# Mutating a nanobody against a DUF3077 domain-containing protein

The target, a DUF3077 domain-containing protein: MPTLKRFSVQGTAVGSEQSIQLDEISILAEPDTLRALGEFLIKAATDMAADGLEHVHLQEVIEGFSHERHVDFIALNRALILPA

The starting nanobody, numbered sequentially along its chain: QVQLQESGGGLVQAGGSLRLSCAASERTFSTYSMGWYRQAPGKEREFVATIATNGYTRYADSVKGRFTISRDNAKNTVYLQMNSLKPEDTAVYYCAAERITYYSPRKYWGQGTQVTVSS

The two are predicted to dock like this:
């Protein structure tokens, strides 16, 4: 396992527009779905390094995304995201 | 907050073209990632295209090669050029603006413009 640099996680509750900092996240899914989420993060990191992307949404890259069945994930490039 | 107004929708024959525009009421427009989404009757809103602050673009597979997103930061406007239109492109098209800060990711939506493609 490589050494991790600083990172943070934010989330929004169902029905809320307000983002909150999270101390811990749990992802409940079948193994194939967990693998797909991992692959999304890897591809996002690759695209960020190659193309200088500031963020990418899961719904932009995955076929069959549905707000009824899925939660959107946003990979954010800490090097390019401005402080509030 | 950001106000977004779409225009350019209408009725077009299959194989035709339309160009959508979205004007933003935002001084710092260049700091927003802009996008287009669409919603057909009875379906969820789905991603169509996005253009990042650095100009990098991404498209849904269903529109690649036919649609082109672009932006003009001087006019605070994003465009969607839609070529080779198909009946399945019929939908209300929504403009979206997103600026992600470390503490406050927010997405803003326009009211939508109807695109109808007849066969």
């Amino acid at each position: 396992m490589p050494t991790l640099k600083r990172f943070s996680v934010q989330g929004t509750a169902v029905g809320s527009e307000q983002s909150i900092q999270l101390d811990e996240i749990s992802i409940l899914a079948e193994p194939d779905t967990l693998r797909a989420l991992g692959e999304f993060l890897i591809k996002a990191a690759t695209d960020m390094a190659a193309d200088g992307l500031e963020h990418v949404h899961l719904q932009e890259v995955i076929e069959g995304f549905s707000h009824e069945r899925h939660v959107d994930f946003i990979a954010l490039n800490r090097a390019l995201i401005l402080p509030a | 907050q950001v106000q977004l107004q779409e225009s350019g929708g209408g009725l077009v024959q299959a194989g035709g073209s339309l160009r959508l525009s979205c004007a933003a009421s935002e001084r710092t427009f260049s700091t927003y990632s802009m996008g287009w989404y669409r919603q057909a009757p009875g379906k969820e809103r789905e991603f169509v295209a996005t253009i990042a602050t650095n100009g990098y673009t991404r498209y849904a597979d269903s529109v690649k090669g036919r649609f082109t997103i672009s932006r003009d930061n001087a006019k605070n406007t994003v465009y969607l050029q839609m070529n080779s239109l198909k009946p399945e492109d019929t939908a209300v098209y929504y403009c979206a603006a997103e600026r992600i800060t470390y503490y406050s990711p927010r997405k803003y939506w326009g009211q939508g413009t109807q695109v109808t493609v007849s066969s």

Binding was never measured; every structure and outcome here is a computed prediction.

## CDR2 and target residues 51 to 61

The short version for T53Y, in the binder's CDR2, was likely no change in binding. Threonine had only grazed target E54, whereas tyrosine lay against target E54 and L82 and hydrogen-bonded to the backbone of L80. The added contacts brought no clear benefit, and the starting design stayed.

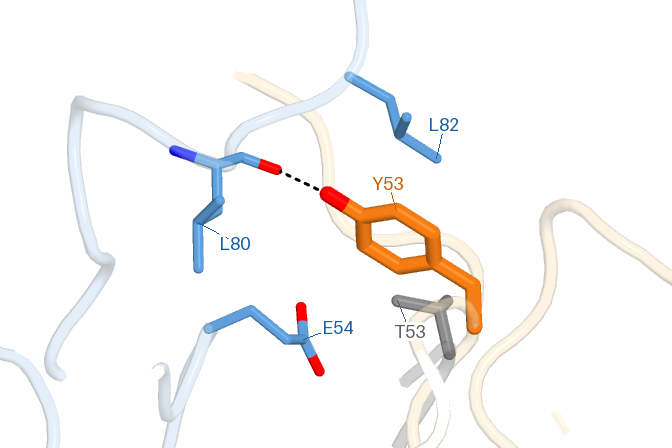
T53Y, with the old side chain in gray, the new one in orange, and target E54, L80 and L82 in blue. Dashes in these pictures mark polar contacts in a single prediction; the text follows the consensus of the predictions, so the two can differ.

The binder was next altered by Y56F, and its predicted grip stayed about as it was. Either ring rested against target D51 and L53, suggesting that the hydroxyl contributed little here. Tyrosine was retained.

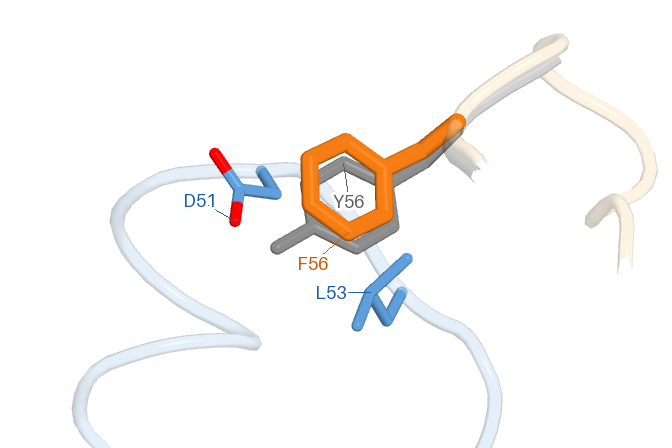
Y56F beside target D51 and L53.

Carrying A52S and R58K in CDR2 and P105R in CDR3, the binder was predicted to bind more readily. Its S52 made only glancing contact with target E54. Binder K58 lay against target V56 and E60, giving up arginine's salt bridge to D47 but also its closeness to the like-charged K43. Binder R105 made a backbone hydrogen bond with target S19, which proline had merely brushed. The credit could not be divided, and all three mutations entered the best design so far.

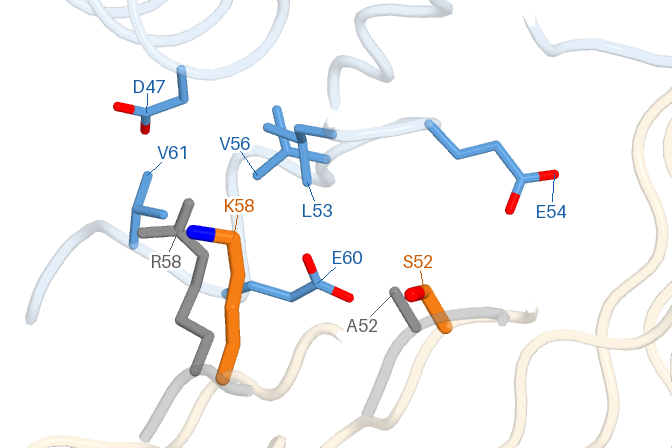
R58K and A52S with target D47, L53, E54, V56, E60 and V61.

## CDR3 and the two ends of the target chain

The predicted outcome of Y103E for engagement of the target was an improvement. Both residues made a backbone hydrogen bond with target Q21, but contacts appeared elsewhere: binder T31 with target L82, binder I100 with target I81, and binder Y102 with target Q21. Glutamate may have helped by changing how the loop sat. It was carried forward.

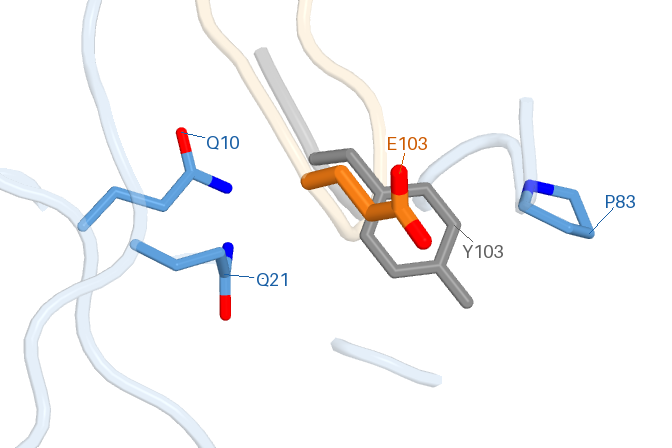
Y103E near target Q10, Q21 and P83.

For R99L, Y102I and E103L together, the short version was likely worse binding. Binder position 99 lost its hydrogen bond to the backbone of target A84. Isoleucine at 102 kept the backbone bonds but not tyrosine's packing against target R78, I81 and L82. Leucine at 103 added contact with target A84, apparently too little to compensate, and the variant was dropped.

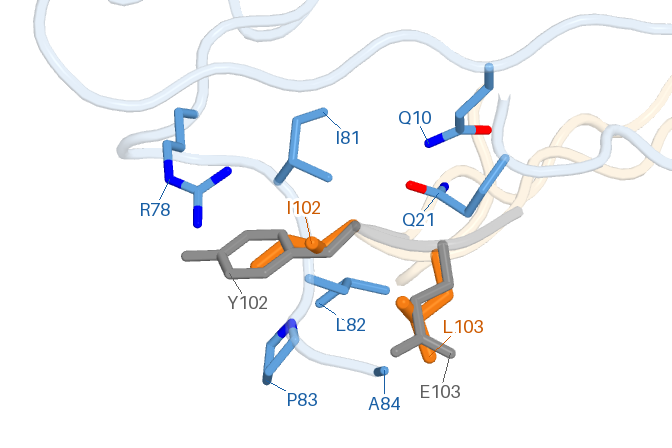
Y102I and E103L among target Q10, Q21, R78, I81, L82, P83 and A84.

Altering the binder by T31E in CDR1, along with Y56F and E103D, loosened its modelled grip. Positions 31 and 56 kept their partners, but the shorter aspartate at 103 lost the backbone bond with target Q21, and binder I100 left target I81. Y56F had been neutral earlier, which cast suspicion on the other two without separating them. None was kept.

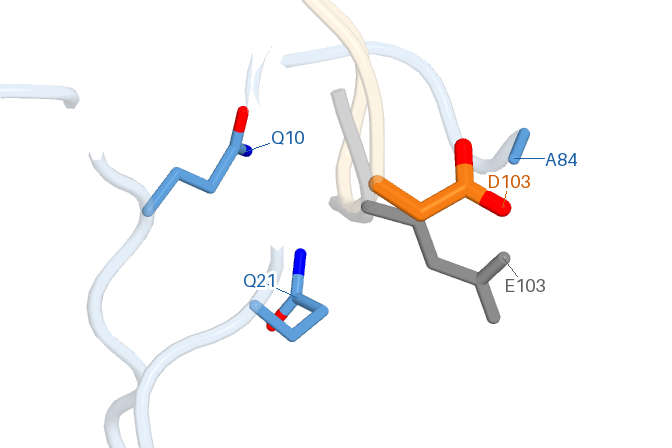
E103D near target Q10, Q21 and A84.

With R105Q, the binder was expected to bind less readily. In the best design so far, arginine made backbone hydrogen bonds with target Q10 and S19 and leaned on I74. Glutamine kept only a bond to S19, and neighbouring binder R106 lost hold of target Q18. Arginine, which seemed to help seat this stretch of loop, stayed.

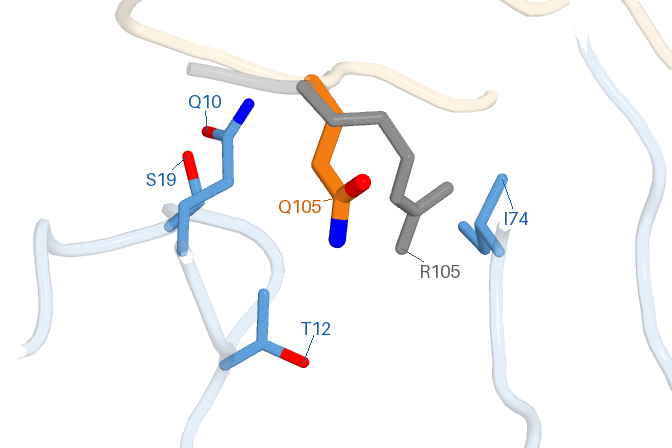
R105Q with target Q10, T12, S19 and I74.

## Around target E54 and residues 78 to 84

The computed outcome of T53R was improved engagement. Threonine's hydrogen bond to target E54 became a salt bridge, and the long side chain also bonded to the backbone of target L80 and rested on L82. Nearby, binder K58 gained a salt bridge to target E60 and a bond to the backbone of H55, while binder T50 bonded to target E60. Tyrosine had reached L80 and L82 without benefit, albeit in the starting design, so the positive charge plausibly made the difference. This variant became the best design so far.

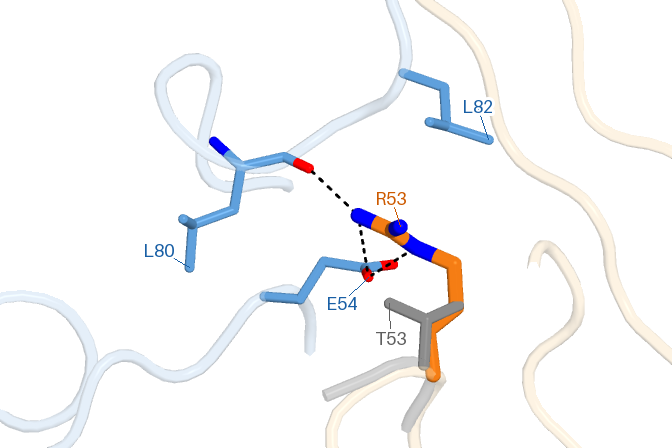
T53R with target E54, L80 and L82.

In short, Y59F, Y102F and R105H together likely worsened binding. Binder F59 scarcely met the target. Binder F102, lacking a hydroxyl, lost the hydrogen bond to the backbone of target R78, along with contacts at Q10, L82 and P83. Histidine at 105 kept none of arginine's bonds to target Q10, T12 and S19. The set was discarded.

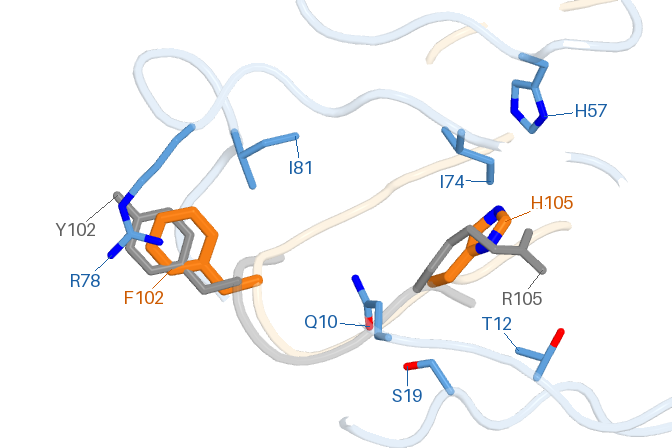
Y102F and R105H among target Q10, T12, S19, H57, I74, R78 and I81.

When the binder was altered by Y102F alone, its predicted grip loosened sharply. Backbone bonds with target Q10 and Q21 survived, but the bonds to R78 and L82 vanished, as did the packing against R78, I81, L82 and P83. The hydroxyl probably anchored the ring on this patch, in contrast to the dispensable one on binder Y56. The contacts did not clearly explain why this mutation fared worse alone than in the preceding trio. Tyrosine stayed.

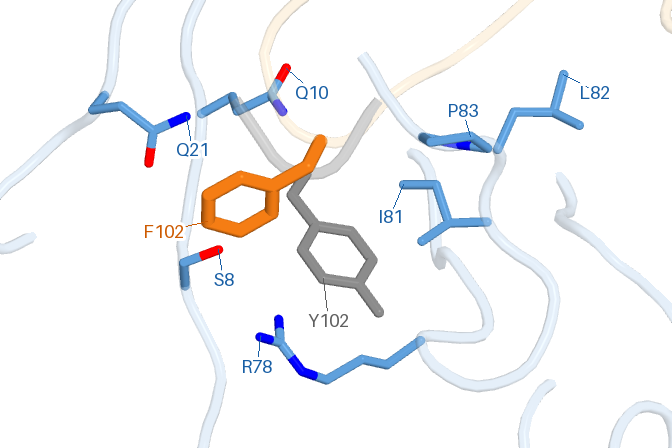
Y102F with target S8, Q10, Q21, R78, I81, L82 and P83.

Bearing R53M, the binder was predicted to bind less readily. Methionine still lay on target L82 and made a backbone bond with E54, but it lost the salt bridge and the bond to L80. New hydrogen bonds from binder S52 and N54 to target E54 did not make up for that. A long side chain without the charged tip appeared insufficient, and arginine was retained.

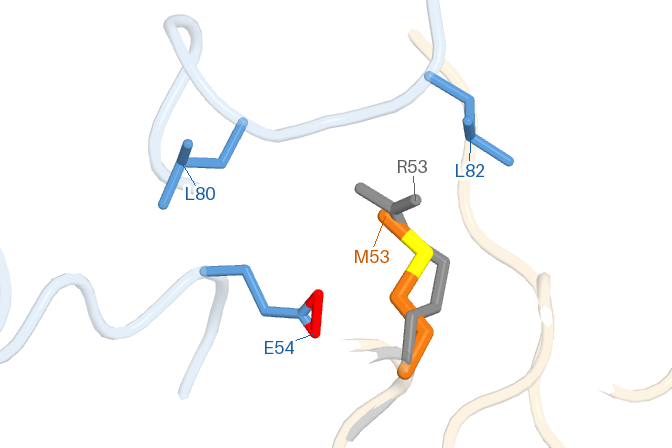
R53M beside target E54, L80 and L82.

The modelled outcome of T31Q was essentially no change. Glutamine sat against target L82 as threonine had. Binder Y102 lost its bond to the backbone of target R78 at no evident cost, a caution against explaining that tyrosine's value by this bond alone. The mutation was not adopted.

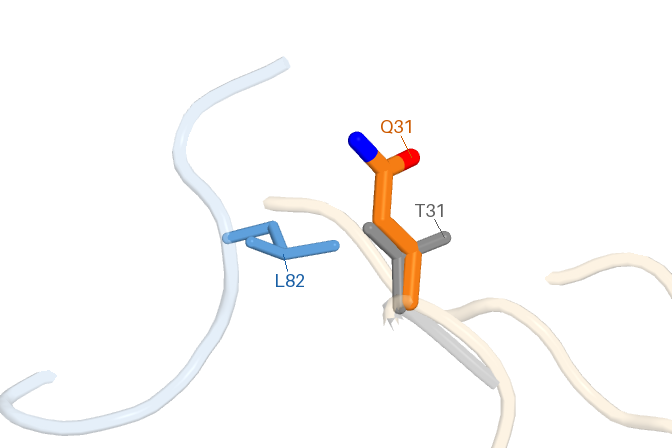
T31Q beside target L82.

## CDR3 near target S19 and CDR2 near target H55 and E60

The short version for R99K, S104R and R105Y was likely much worse binding. Lysine at 99 lost the bond to target A84, while arginine at 104 gained a backbone bond with target Q10. Tyrosine at 105 preserved the old contacts except the hydrogen bond to target T12. In CDR2, binder T50 and K58 lost their bonds to target E60 and H55, so part of the damage may have been indirect. All three mutations were rejected.

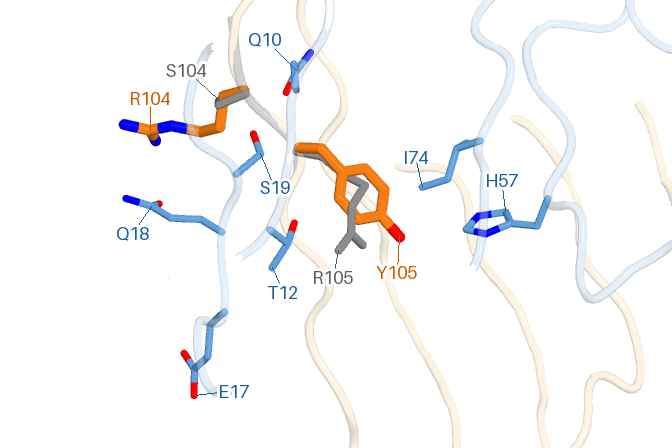
R105Y and S104R among target Q10, T12, E17, Q18, S19, H57 and I74.

The binder was then altered by T31L, Y56K and S104Y, which greatly loosened its computed grip. Leucine at 31 largely withdrew from target L82. Lysine at 56 stayed against target L53 and bonded to the backbone of D51, and position 104 remained at the fringe of the interface. Binder K58 again lost its polar contacts, and binder T101 left target L82. No single mutation could be blamed, and none was kept.

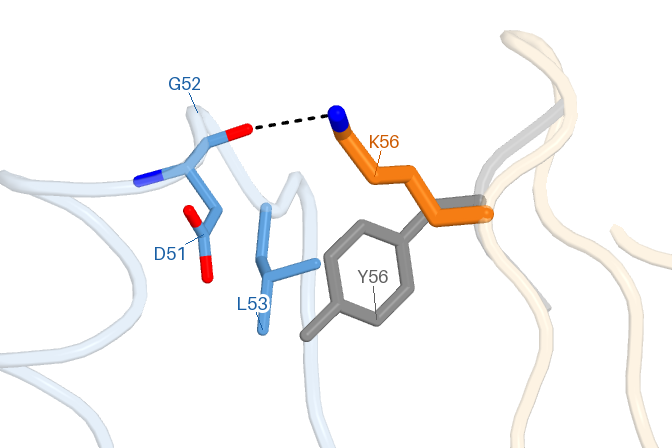
Y56K with target D51, G52 and L53.

With K58W, the binder was expected to engage less readily. Tryptophan lay against target E60 and V61 and bonded to the E60 backbone, but it gave up the salt bridge and the bond to target H55. Binder T50 also lost its bond to target E60. Bulk seemed a poor substitute for charge beside this glutamate, so lysine remained.

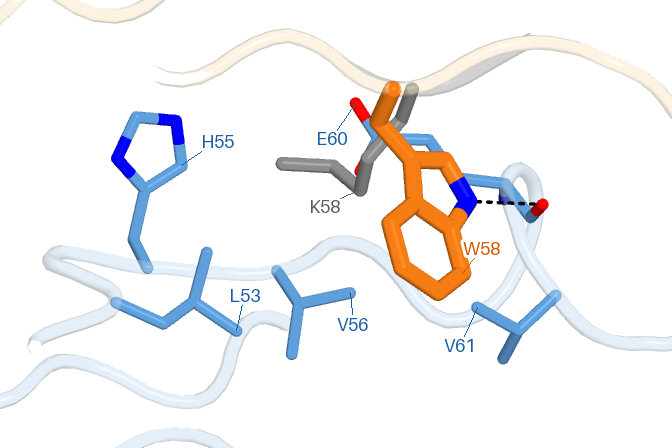
K58W near target L53, H55, V56, E60 and V61.

The predicted outcome of R105F was a loss of engagement. The ring kept contact with target I74 and a backbone bond with S19, but the bonds to Q10 and T12 disappeared. Binder Y102 also lost bonds with target Q10, Q21 and R78. Hydrophobic contact was apparently only part of what arginine supplied, and the mutation was set aside.

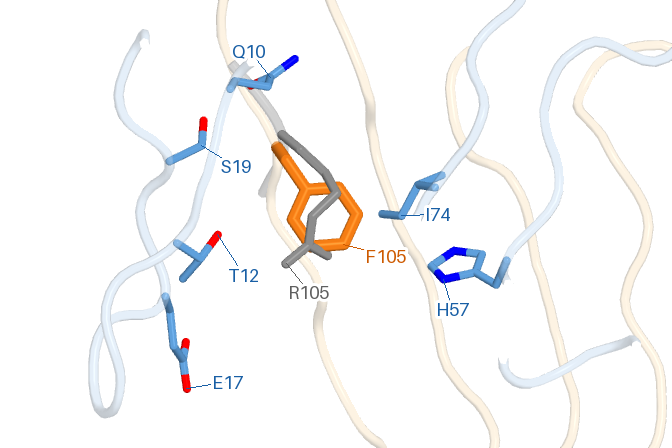
R105F with target Q10, T12, E17, S19, H57 and I74.

For K58R, a return to the starting residue, the short version was likely no change in binding. Arginine kept the salt bridge to target E60 and added packing against V56 and V61, though the bond to H55 was lost. Set beside tryptophan, this suggested that either positive residue would serve. The best design so far kept lysine.

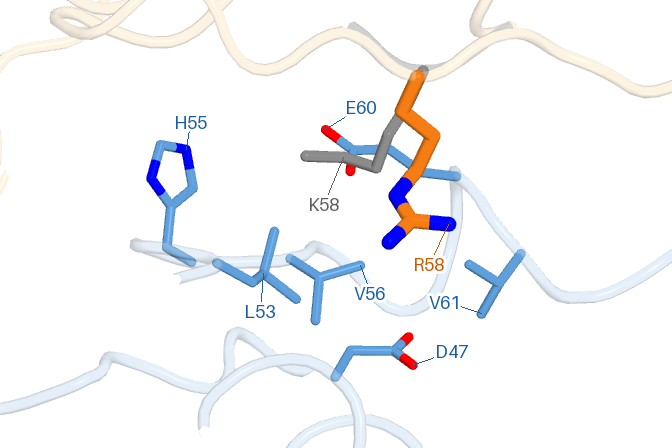
K58R among target D47, L53, H55, V56, E60 and V61.

Altering the binder by R53M, E98H and I100K loosened its predicted grip severely. The variant could not be placed reliably on the target, so its contacts were unknown. Previously, binder R53 had paired with target E54, binder E98 had bonded to target H57, and binder I100 had nestled against target H55, L76 and I81. A charge in that largely hydrophobic spot could be costly, but I100K was never tested alone. The variant was dropped.

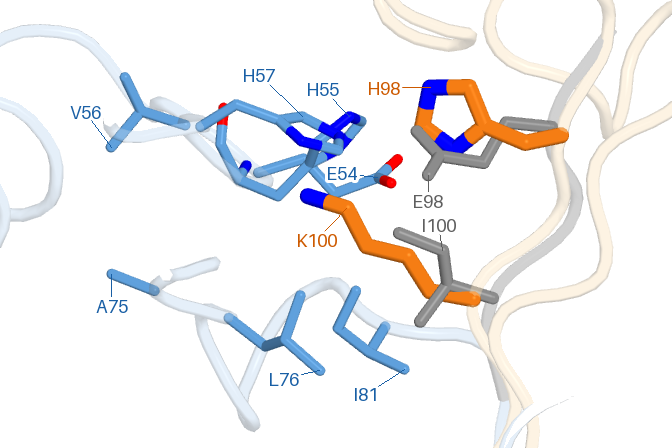
I100K and E98H, laid onto the earlier design's pose, with target E54, H55, V56, H57, A75, L76 and I81.

## The whole interface

The best design overall carried A52S, T53R, R58K, Y103E and P105R. It was predicted to bind far better than the starting nanobody, with moderate confidence in the modelled interface.

Its sequence: QVQLQESGGGLVQAGGSLRLSCAASERTFSTYSMGWYRQAPGKEREFVATISRNGYTKYADSVKGRFTISRDNAKNTVYLQMNSLKPEDTAVYYCAAERITYESRRKYWGQGTQVTVSS

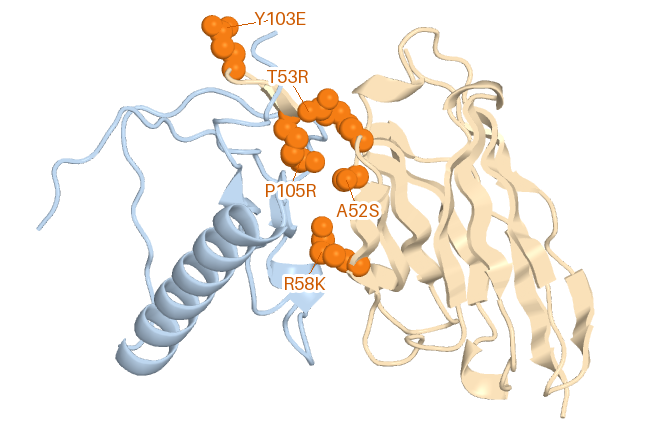
The final complex, with the target in pale blue, the binder in pale orange and the side chains that differ from the start as orange spheres.

The predictions favored a CDR3 held by backbone hydrogen bonds to target Q10, S19, Q21 and L82. Within that loop they most clearly favored tyrosine at 102, lying against target R78 and I81 to P83, and arginine at 105, reaching target T12 and I74. Glutamate was preferred to tyrosine at 103, probably for indirect reasons. Binder E98, R99 and the hydrophobic I100 also carried contacts, though they were changed only in combinations.

In CDR2, the predictions favored positive charges facing the target's glutamates: arginine at 53 for E54, and lysine or arginine at 58 for E60. Glutamine at binder position 31 and phenylalanine at 56 were tolerated without gain. The changes to avoid in the binder, by these predictions, were removing the hydroxyl of Y102 and replacing R53, K58 or R105 with uncharged side chains, even ones that still fitted against the target.